Designing a nanobody against a bacterial O-methyltransferase

The target is an O-methyltransferase from Alphaproteobacteria, or possibly one domain of it. The site is a mostly helical surface where acidic side chains mingle with hydrophobic ones, edged by a loop. The structures and outcomes described here all come from a computer model, and none has been verified by measurement.

Target sequence: MKRTGEFFAWLVCVLKPNQVVEIGSAFGVSGMYWCAGLSALRAGEFTGFEPNSAWSPYAKSNITAILKDARLIKGTFEENLAEAPDSIDLAFIDAIHTPEFVDTQLNLVLERSHKGTLIVLDDIRFSTEMSDYWLQVRDDARFSAAFEFTRRVGFLEFSG

The binder is a 117-residue nanobody, which starts as: DVQLVESGGGVVQPGGSLRLSCVASGYSLSYLAMGWYRQAPGKEREKVAHILLSGHTGYADSAKGRFTISRDESKNTVYLQMNSLRPEDTAAYYCRALLSPTLEYYWGQGTLVTVSS

The two are predicted to dock like this:
């Protein structure tokens, strides 16, 4: 995670997103890097979603230690859409690594996205099924660009 | 709640074809990621194919090139076209739905496919 997290923080500093969403915060490790980028910019907001009640308090503590106004929502993204920003600039999808869950969350993210929104998918090679899904979605006409980092993380740019 | 009713199973000879149907009720297919699973006697249930909300499809290696999943939104129905059937395809076939708002799985009762000479 360290090299990937440093890349996430760098990406935030370059792209300067106003609204960053994380689906599947776990203990908040990746969220800390997203928030570190936003903190360095002194701009932008972070909202994470984590339904696991054993993990979400740690995620909240970790991210707010870096970005005081960071929000951690206890619950799934799908059931707490009212807590999500109306217009997402960057979304990190890192909950359950199956095509069904990832595709569902992606579709919901895109409903709140605009031309140029960056979607980040973790563990695109988690399984043969995820690898096959990634190959399909990277060629999906809804996206103007697709790239990978370390063969683990996929990036999709929404064409609007 | 989502209810799923499978049909189209039966007995066929090796090399034959069957088309399974799964009628969903309770929600439109626009909210359901659908899949076909199968379970042979003494084995664990395994995925055969899926069709996602986006329309993207995926297949188990054992099904690729022989089986096709599709949907008809006007009938709220998902199909599995099974061609070039083999004895090892003999199993109970189950339709599964993943409901988008809740991420809950729903299963049908199953339809039996027997491939024997």
């Amino acid at each position: 995670m360290k090299r990937t997290g440093e890349f996430f923080a760098w990406l935030v500093c370059v792209l300067k997103p106003n609204q960053v969403v994380e689906i599947g915060s776990a203990f908040g490790v990746s969220g800390m890097y997203w928030c570190a980028g936003l903190s360095a910019l002194r701009a932008g907001e972070f909202t994470g979603f984590e339904p696991n009640s054993a993990w979400s308090p740690y995620a909240k503590s970790n991210i707010t230690a870096i970005l005081k106004d960071a929000r951690l929502i206890k619950g799934t993204f799908e059931e707490n859409l009212a807590e999500a920003p109306d217009s997402i600039d960057l979304a990190f999808i890192d909950a359950i690594h199956t095509p069904e869950f990832v595709d569902t969350q992606l579709n919901l993210v895109l409903e709140r996205s605009h031309k140029g929104t960056l979607i980040v998918l973790d563990d695109i090679r988690f399984s043969t099924e995820m690898s096959d899904y990634w190959l399909q979605v990277r060629d999906d006409a809804r996206f103007s660009a697709a790239f990978e980092f370390t063969r683990r993380v996929g990036f999709l740019e929404f064409s609007g | 709640d989502v209810q799923l009713v499978e049909s189209g199973g039966g007995v066929v000879q090796p090399g034959g074809s069957l088309r399974l149907s799964c009628v969903a009720s309770g929600y439109s297919l626009s909210y359901l990621a659908m899949g076909w699973y199968r379970q042979a006697p003494g084995k664990e249930r395994e995925k055969v194919a899926h069709i996602l909300l986006s329309g993207h499809t995926g297949y188990a290696d054992s099904a690729k090139g022989r089986f096709t999943i599709s949907r008809d939104e006007s009938k709220n129905t998902v199909y599995l076209q099974m061609n070039s059937l083999r004895p090892e395809d003999t199993a109970a076939y189950y339709c599964r739905a993943l409901l988008s708002p809740t991420l809950e799985y729903y299963w049908g009762q199953g339809t039996l496919v027997t491939v024997s000479s």

Numbering runs sequentially along each chain, with no antibody scheme. Edits are always in the binder, and target residues are labelled as such. Each mutant is compared with the parent sequence, meaning the best design so far, and its edits are carried forward only if it does better.

1. Leu52 to Trp and Thr57 to Gln both fall in CDR2. Leu52 rests against target Pro99, Glu100, Asp103 and Tyr133, while the backbone of Thr57 hydrogen-bonds to target Gln136. Following these edits, the target is predicted to be bound far worse than by the parent sequence. The model finds no reliable placement for the mutant. Tryptophan may be too bulky for leucine's niche, though either edit could be responsible.

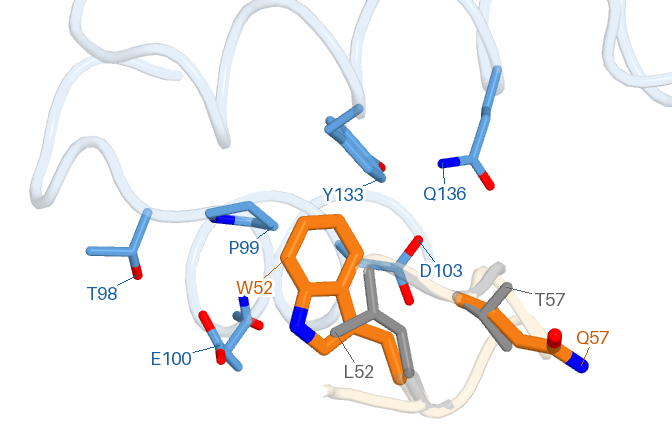
Leu52 to Trp and Thr57 to Gln, overlaid on the parent's pose near target Pro99, Tyr133 and Gln136, with old side chains gray, new ones orange and target residues blue. Dashes in these pictures mark polar contacts in a single prediction; the text goes by what most predictions agree on, which may be fewer bonds.

2. Leu52 to Tyr and Thr57 to Asn revisit those contacts, joined by Ser100 to Asp in CDR3, where the serine grazes target Glu78, Thr104 and Leu108. If these are introduced, the computed verdict is severe impairment. No convincing complex forms. Extra negative charge beside an acidic surface is one suspect, and the large ring at 52 is another.

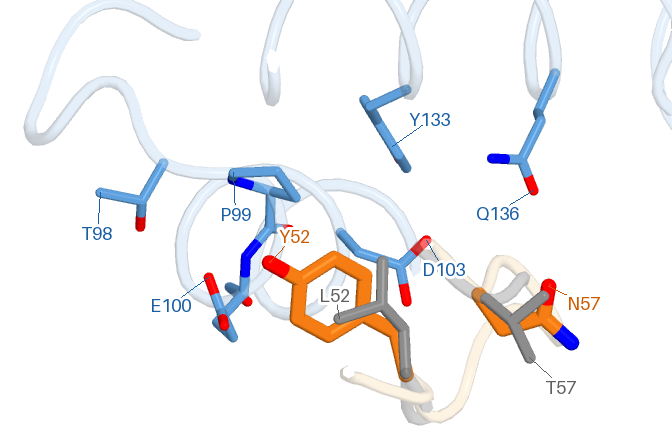
Leu52 to Tyr and Thr57 to Asn, overlaid on the parent's pose beside target Pro99, Asp103, Tyr133 and Gln136.

3. Leu52 to Ser, Leu98 to Asn and Leu103 to Arg replace three contacting leucines. In CDR3, Leu98 lies against target Glu100 and Phe101, and Leu103 against target Glu78, Phe101 and Thr104. Per the model, binding moves sharply downward. The mutant has no dependable pose, plausibly because so much hydrophobic surface turns polar at once.

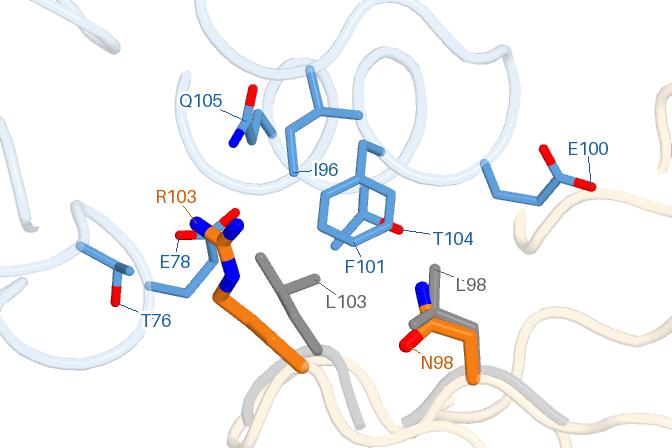
Leu103 to Arg and Leu98 to Asn, overlaid on the parent's pose around target Glu78, Glu100 and Phe101.

4. Ser54 to Thr, Arg96 to Asn and Ser100 to Lys come together. Ser54 hydrogen-bonds to target Asp103 through both backbone and side chain, Arg96 forms a salt bridge with target Glu100, and Ser100 makes only glancing contact. Predicted binding under these edits is badly impaired. With no trustworthy pose to inspect, the cost cannot be divided among them.

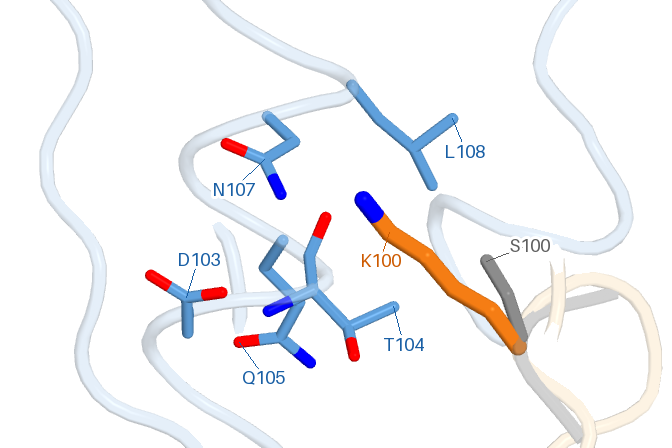
Ser100 to Lys, overlaid on the parent's pose near target Thr104, Asn107 and Leu108.

5. Leu52 to Phe, Leu98 to Ile and Leu103 to Val keep all three positions hydrophobic. The leucines cover the area around target Pro99 and Phe101. The model marks this variant as strongly affinity-lowering and cannot place it with confidence. Greasiness alone seems insufficient, so shape probably matters at one or more of these positions.

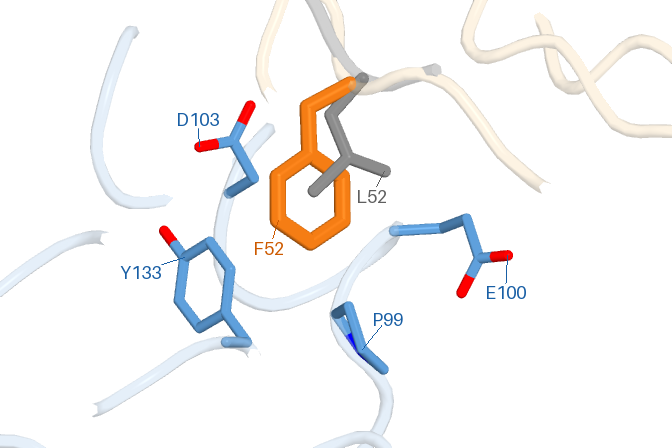
Leu52 to Phe, overlaid on the parent's pose among target Pro99, Glu100, Asp103 and Tyr133.

6. Leu53 to Asn, Leu98 to Val and Tyr105 to Phe span CDR2 and CDR3. Leu53 leans on target Thr104, and the other two both touch target Phe101. Put simply, this binder is expected to stick far less tightly. Its position on the target is uncertain. Each edit trims or alters a packing side chain, and the losses may add up.

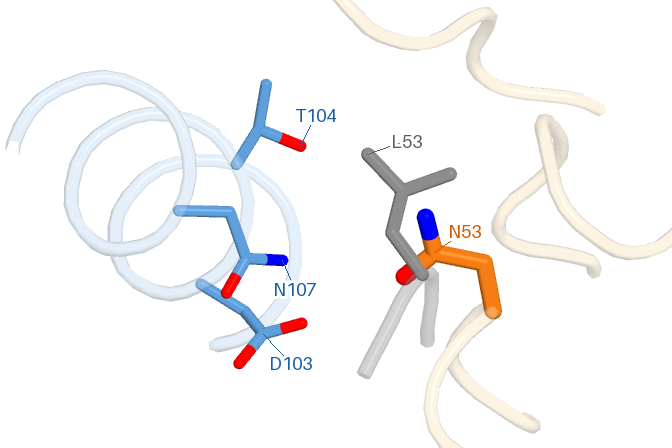
Leu53 to Asn, with target Asp103, Thr104 and Asn107.

7. Leu53 to Thr changes only the residue leaning on target Thr104. Following this edit, the target is predicted to be bound worse than by the parent sequence, and no firm pose emerges. A short side chain bearing a hydroxyl probably makes a poor substitute for leucine's nonpolar contact.

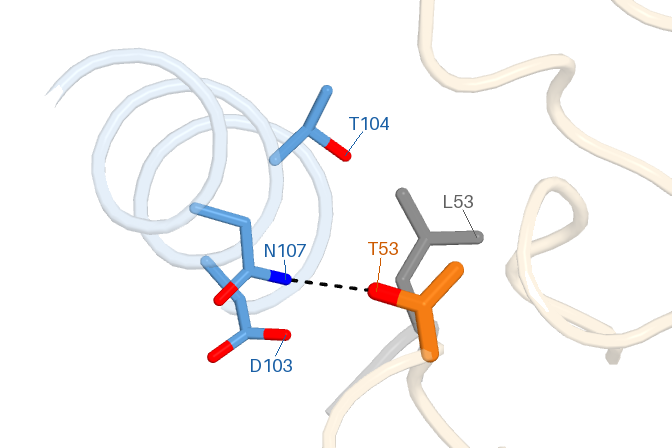
Leu53 to Thr, beside target Asp103, Thr104 and Asn107.

8. Leu52 to Phe, Leu53 to Ile and His56 to Phe rework CDR2. The leucines sit by target Pro99 and Thr104 respectively, while His56 touches and hydrogen-bonds to target Gln136 and Asp140. If all three are introduced, the computed verdict is impairment. Phe52 keeps leucine's partners, Ile53 meets target Asp103 and Asn107, Phe56 extends to target Tyr133 and Val137, and Ser54 gains hydrogen bonds. However, framework Lys47 loses its salt bridges to target Glu100 and Glu129, and His50 leaves target Pro99. The binder may be tilting, gaining on one side at the other's expense.

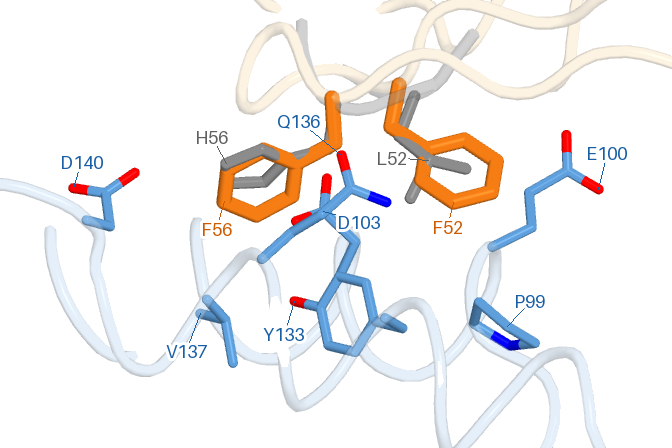
His56 to Phe and Leu52 to Phe, with target Pro99, Tyr133, Gln136, Val137 and Asp140.

9. Ala33 to Ser accompanies Leu52 to Phe. Ala33, in CDR1, has no lasting target contact, whereas Leu52 nestles between target Pro99 and Tyr133. Per the model, binding moves steeply downward, with no credible pose. Suspicion falls on the phenylalanine, although the serine is never tested alone.

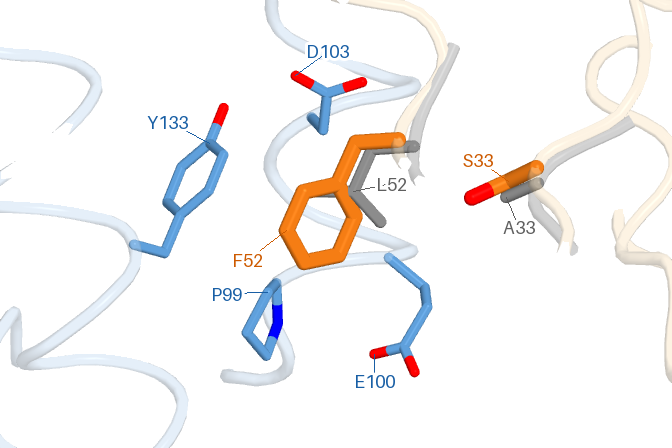
Leu52 to Phe and Ala33 to Ser, near target Pro99, Glu100, Asp103 and Tyr133.

10. Thr57 to Ser removes a methyl group from the residue whose backbone bonds to target Gln136. Predicted binding under this edit is essentially preserved, and the parent sequence stays. Ser57 keeps that bond, as one would expect of a main-chain contact. Neighbouring His56 loses its own hydrogen bond to target Gln136, at little apparent cost.

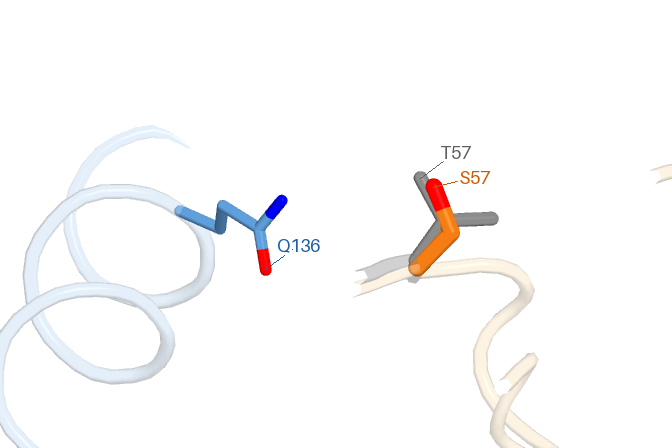
Thr57 to Ser, next to target Gln136.

11. Arg96 to Asn and Leu99 to Pro both lie in CDR3. Arg96 pairs with target Glu100, and Leu99 has no persistent contact. The model marks this variant as strongly affinity-enhancing, and it becomes the parent sequence. Neither new residue steadily touches the target, but binder Pro101 now meets target Leu108, while His56 drops its bond to target Gln136. These contacts hardly explain so large a gain. Proline may stiffen the loop in a useful shape, though the edits are not separated. Arg96's salt bridge appears dispensable here.

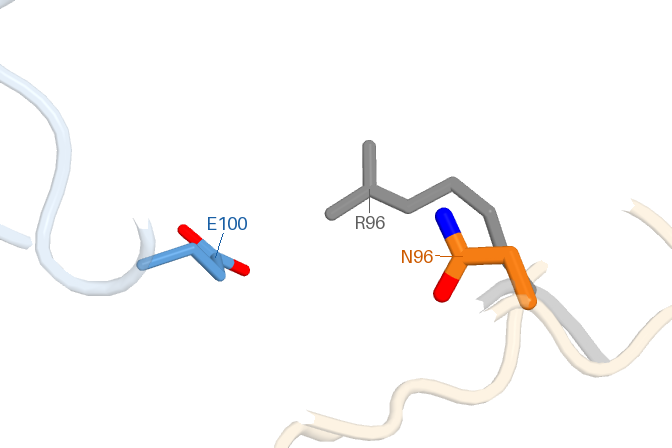
Arg96 to Asn, with target Glu100.

12. Leu52 to Tyr is paired with Leu103 to Met. Leu52 holds its niche by target Pro99, and Leu103 now touches target Glu78, Phe101, Thr104 and Gln105. Put simply, this binder is expected to stick much less tightly. No reliable complex appears. Methionine is a fairly mild replacement, which makes tyrosine the likelier cause.

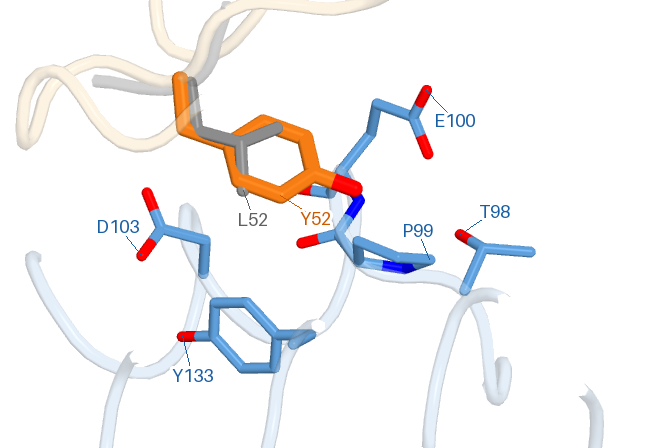
Leu52 to Tyr, overlaid on the parent's pose among target Pro99, Glu100, Asp103 and Tyr133.

13. Leu52 to His and Thr57 to Ser alter the packing by target Pro99 and the residue bonded to target Gln136. Following these edits, the target is predicted to be bound far worse, and the model settles on no clear pose. Ser57 alone is harmless in the earlier parent, so histidine probably does the damage, being flatter and more polar than leucine.

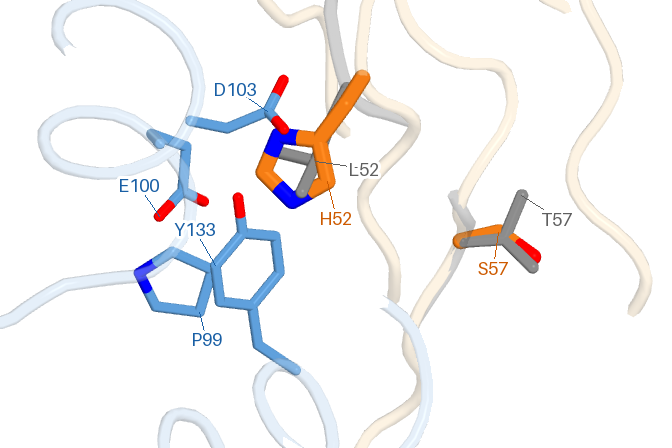
Leu52 to His and Thr57 to Ser, overlaid on the parent's pose near target Pro99, Asp103 and Tyr133.

14. His56 to Phe is made alone. The histidine lies against target Gln136 and Asp140 and hydrogen-bonds to the latter. If this edit is introduced, the computed verdict is improvement, and it is carried forward. Phe56 gives up the hydrogen bond but spreads across target Tyr133, Gln136, Val137 and Asp140, while Ser54 gains bonds to target Asn107 and Arg142. A nonpolar ring seems to suit this partly hydrophobic patch. The setback in mutant 8 may therefore stem from its other edits, though the parent differs too.

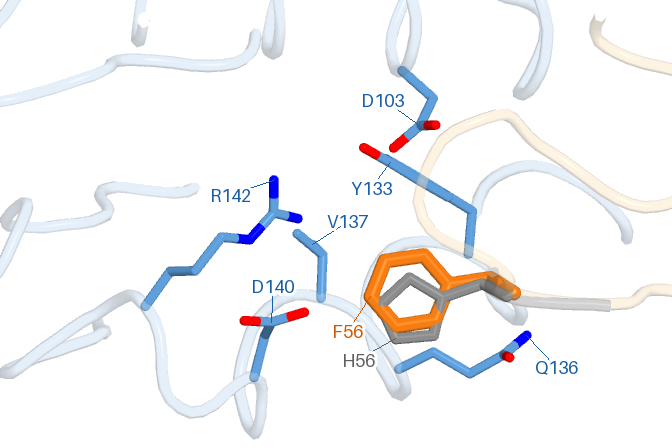
His56 to Phe, with target Tyr133, Gln136, Val137, Asp140 and Arg142.

15. Thr57 to His, Leu98 to Thr and Thr102 to Arg come together. Thr57 bonds to target Gln136, Leu98 covers target Glu100 and Phe101, and Thr102 has no regular partner. Per the model, binding moves far downward. His57 keeps the backbone bond and Arg102 forms a salt bridge with target Glu79, but Thr98 loses contact. Leu53 comes off target Thr104, and both it and Ser54 lose backbone bonds to target Asp103. A peripheral charge pair apparently cannot make up for a loosened centre.

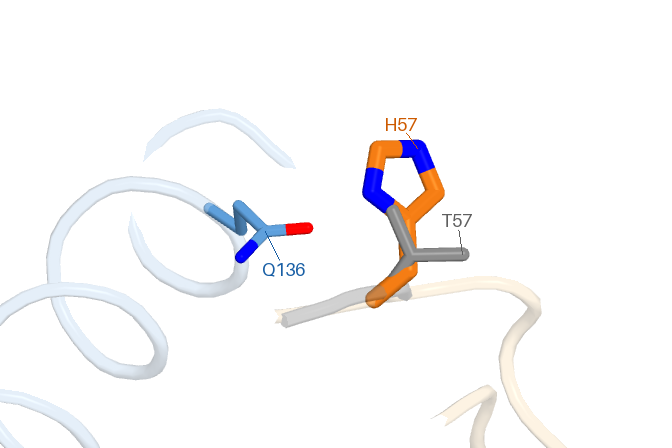
Thr57 to His, next to target Gln136.

16. Leu53 to Val, Pro101 to Trp and Thr102 to Asn change both loops. Leu53 touches target Thr104 and bonds through its backbone to target Asp103, Pro101 rests on target Leu108, and Thr102 has no steady contact. Predicted binding under these edits is improved, making this the parent sequence. Val53 keeps leucine's contacts and adds target Asn107. Trp101 only brushes target Glu78 and Glu79, Asn102 settles against target Glu79, and Leu103 picks up target Gln105, while framework Lys64 loses a salt bridge to target Asp132. No single edit can take the credit. Still, valine is shaped like the threonine of mutant 7, hinting that position 53 tolerates a short side chain if it is nonpolar.

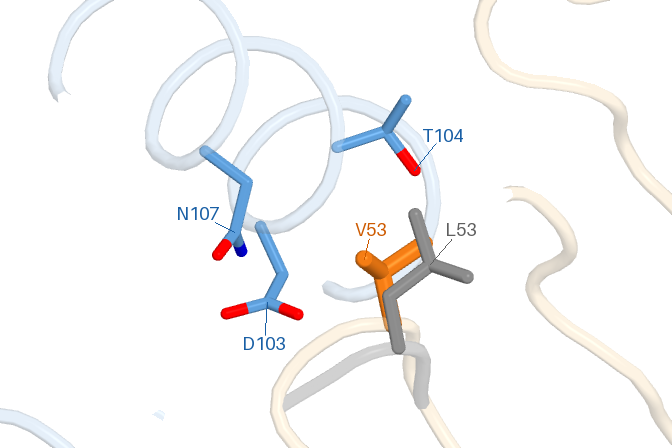
Leu53 to Val, beside target Asp103, Thr104 and Asn107.

17. Leu52 to Phe, Val53 to Ile and Trp101 to Gly are combined. Leu52 sits by target Pro99 and Tyr133, Val53 on target Thr104 and Asn107, and Trp101 skims target Glu78 and Glu79. The model marks this variant as strongly affinity-lowering and offers no secure pose. Larger residues may crowd CDR2, and glycine may make CDR3 too flexible.

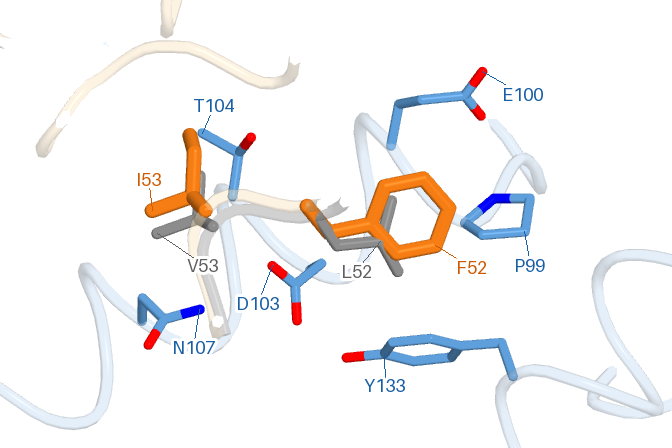
Leu52 to Phe and Val53 to Ile, with target Pro99, Asp103, Thr104, Asn107 and Tyr133.

18. Tyr105 to Lys replaces a CDR3 ring that now only lightly touches target Glu100 and Phe101. Put simply, this binder is expected to stick far less tightly. Lys105 finds no stable partner. Binder Pro99 reaches target Phe101, but Lys47 loses its salt bridge to target Glu100 and its packing on target Glu129, and His50 comes off target Pro99. The tyrosine may matter mainly as a support for the loop and the binder's orientation.

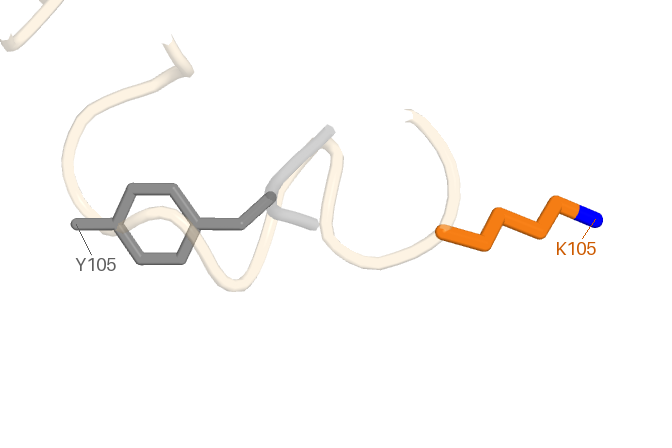
Tyr105 to Lys, with the parent overlaid on the mutant's pose and no target residue near enough to draw.

The best design overall is mutant 16, which carries Leu53 to Val, His56 to Phe, Arg96 to Asn, Leu99 to Pro, Pro101 to Trp and Thr102 to Asn. It is predicted to bind far better than the starting nanobody, and the model is confident of its interface.

Final sequence: DVQLVESGGGVVQPGGSLRLSCVASGYSLSYLAMGWYRQAPGKEREKVAHILVSGFTGYADSAKGRFTISRDESKNTVYLQMNSLRPEDTAAYYCNALPSWNLEYYWGQGTLVTVSS

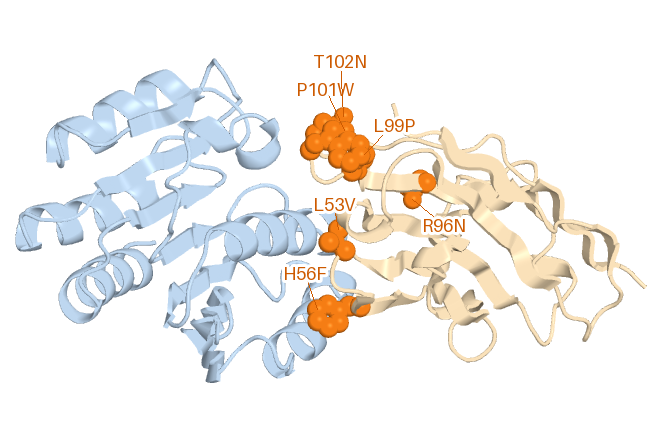
The whole final complex, with the target pale blue, the binder pale orange and side chains that differ from the start as orange spheres.

What does this target want from a binder? In CDR2, the predictions favor leucine at 52, against target Pro99 and Tyr133. Every mutant that replaces it fares worse, though always alongside other edits. They also favor a nonpolar residue such as valine at 53 and phenylalanine at 56. Ser54 and the backbone at 53 anchor the loop to target Asp103, while 57 works through its backbone and accepts threonine or serine.

In CDR3, the predictions favor keeping leucines at 98 and 103 over target Phe101, with tyrosine at 105 and the combination of Asn96 and Pro99. Trp101 and Asn102 belong to the best design, but their separate value is unknown. On the other flank, the better designs keep Lys47 paired with target Glu100 and Glu129, and His50 on target Pro99. Binder Glu104 sits near the like charge of target Glu79, a possible weakness that remains untested.

The predictions argue against rings at 52, polar replacements for the packing leucines, and positive charges added simply because the site is acidic. They favor closely fitted hydrophobic side chains, held in place by hydrogen bonds to target Asp103 and Gln136.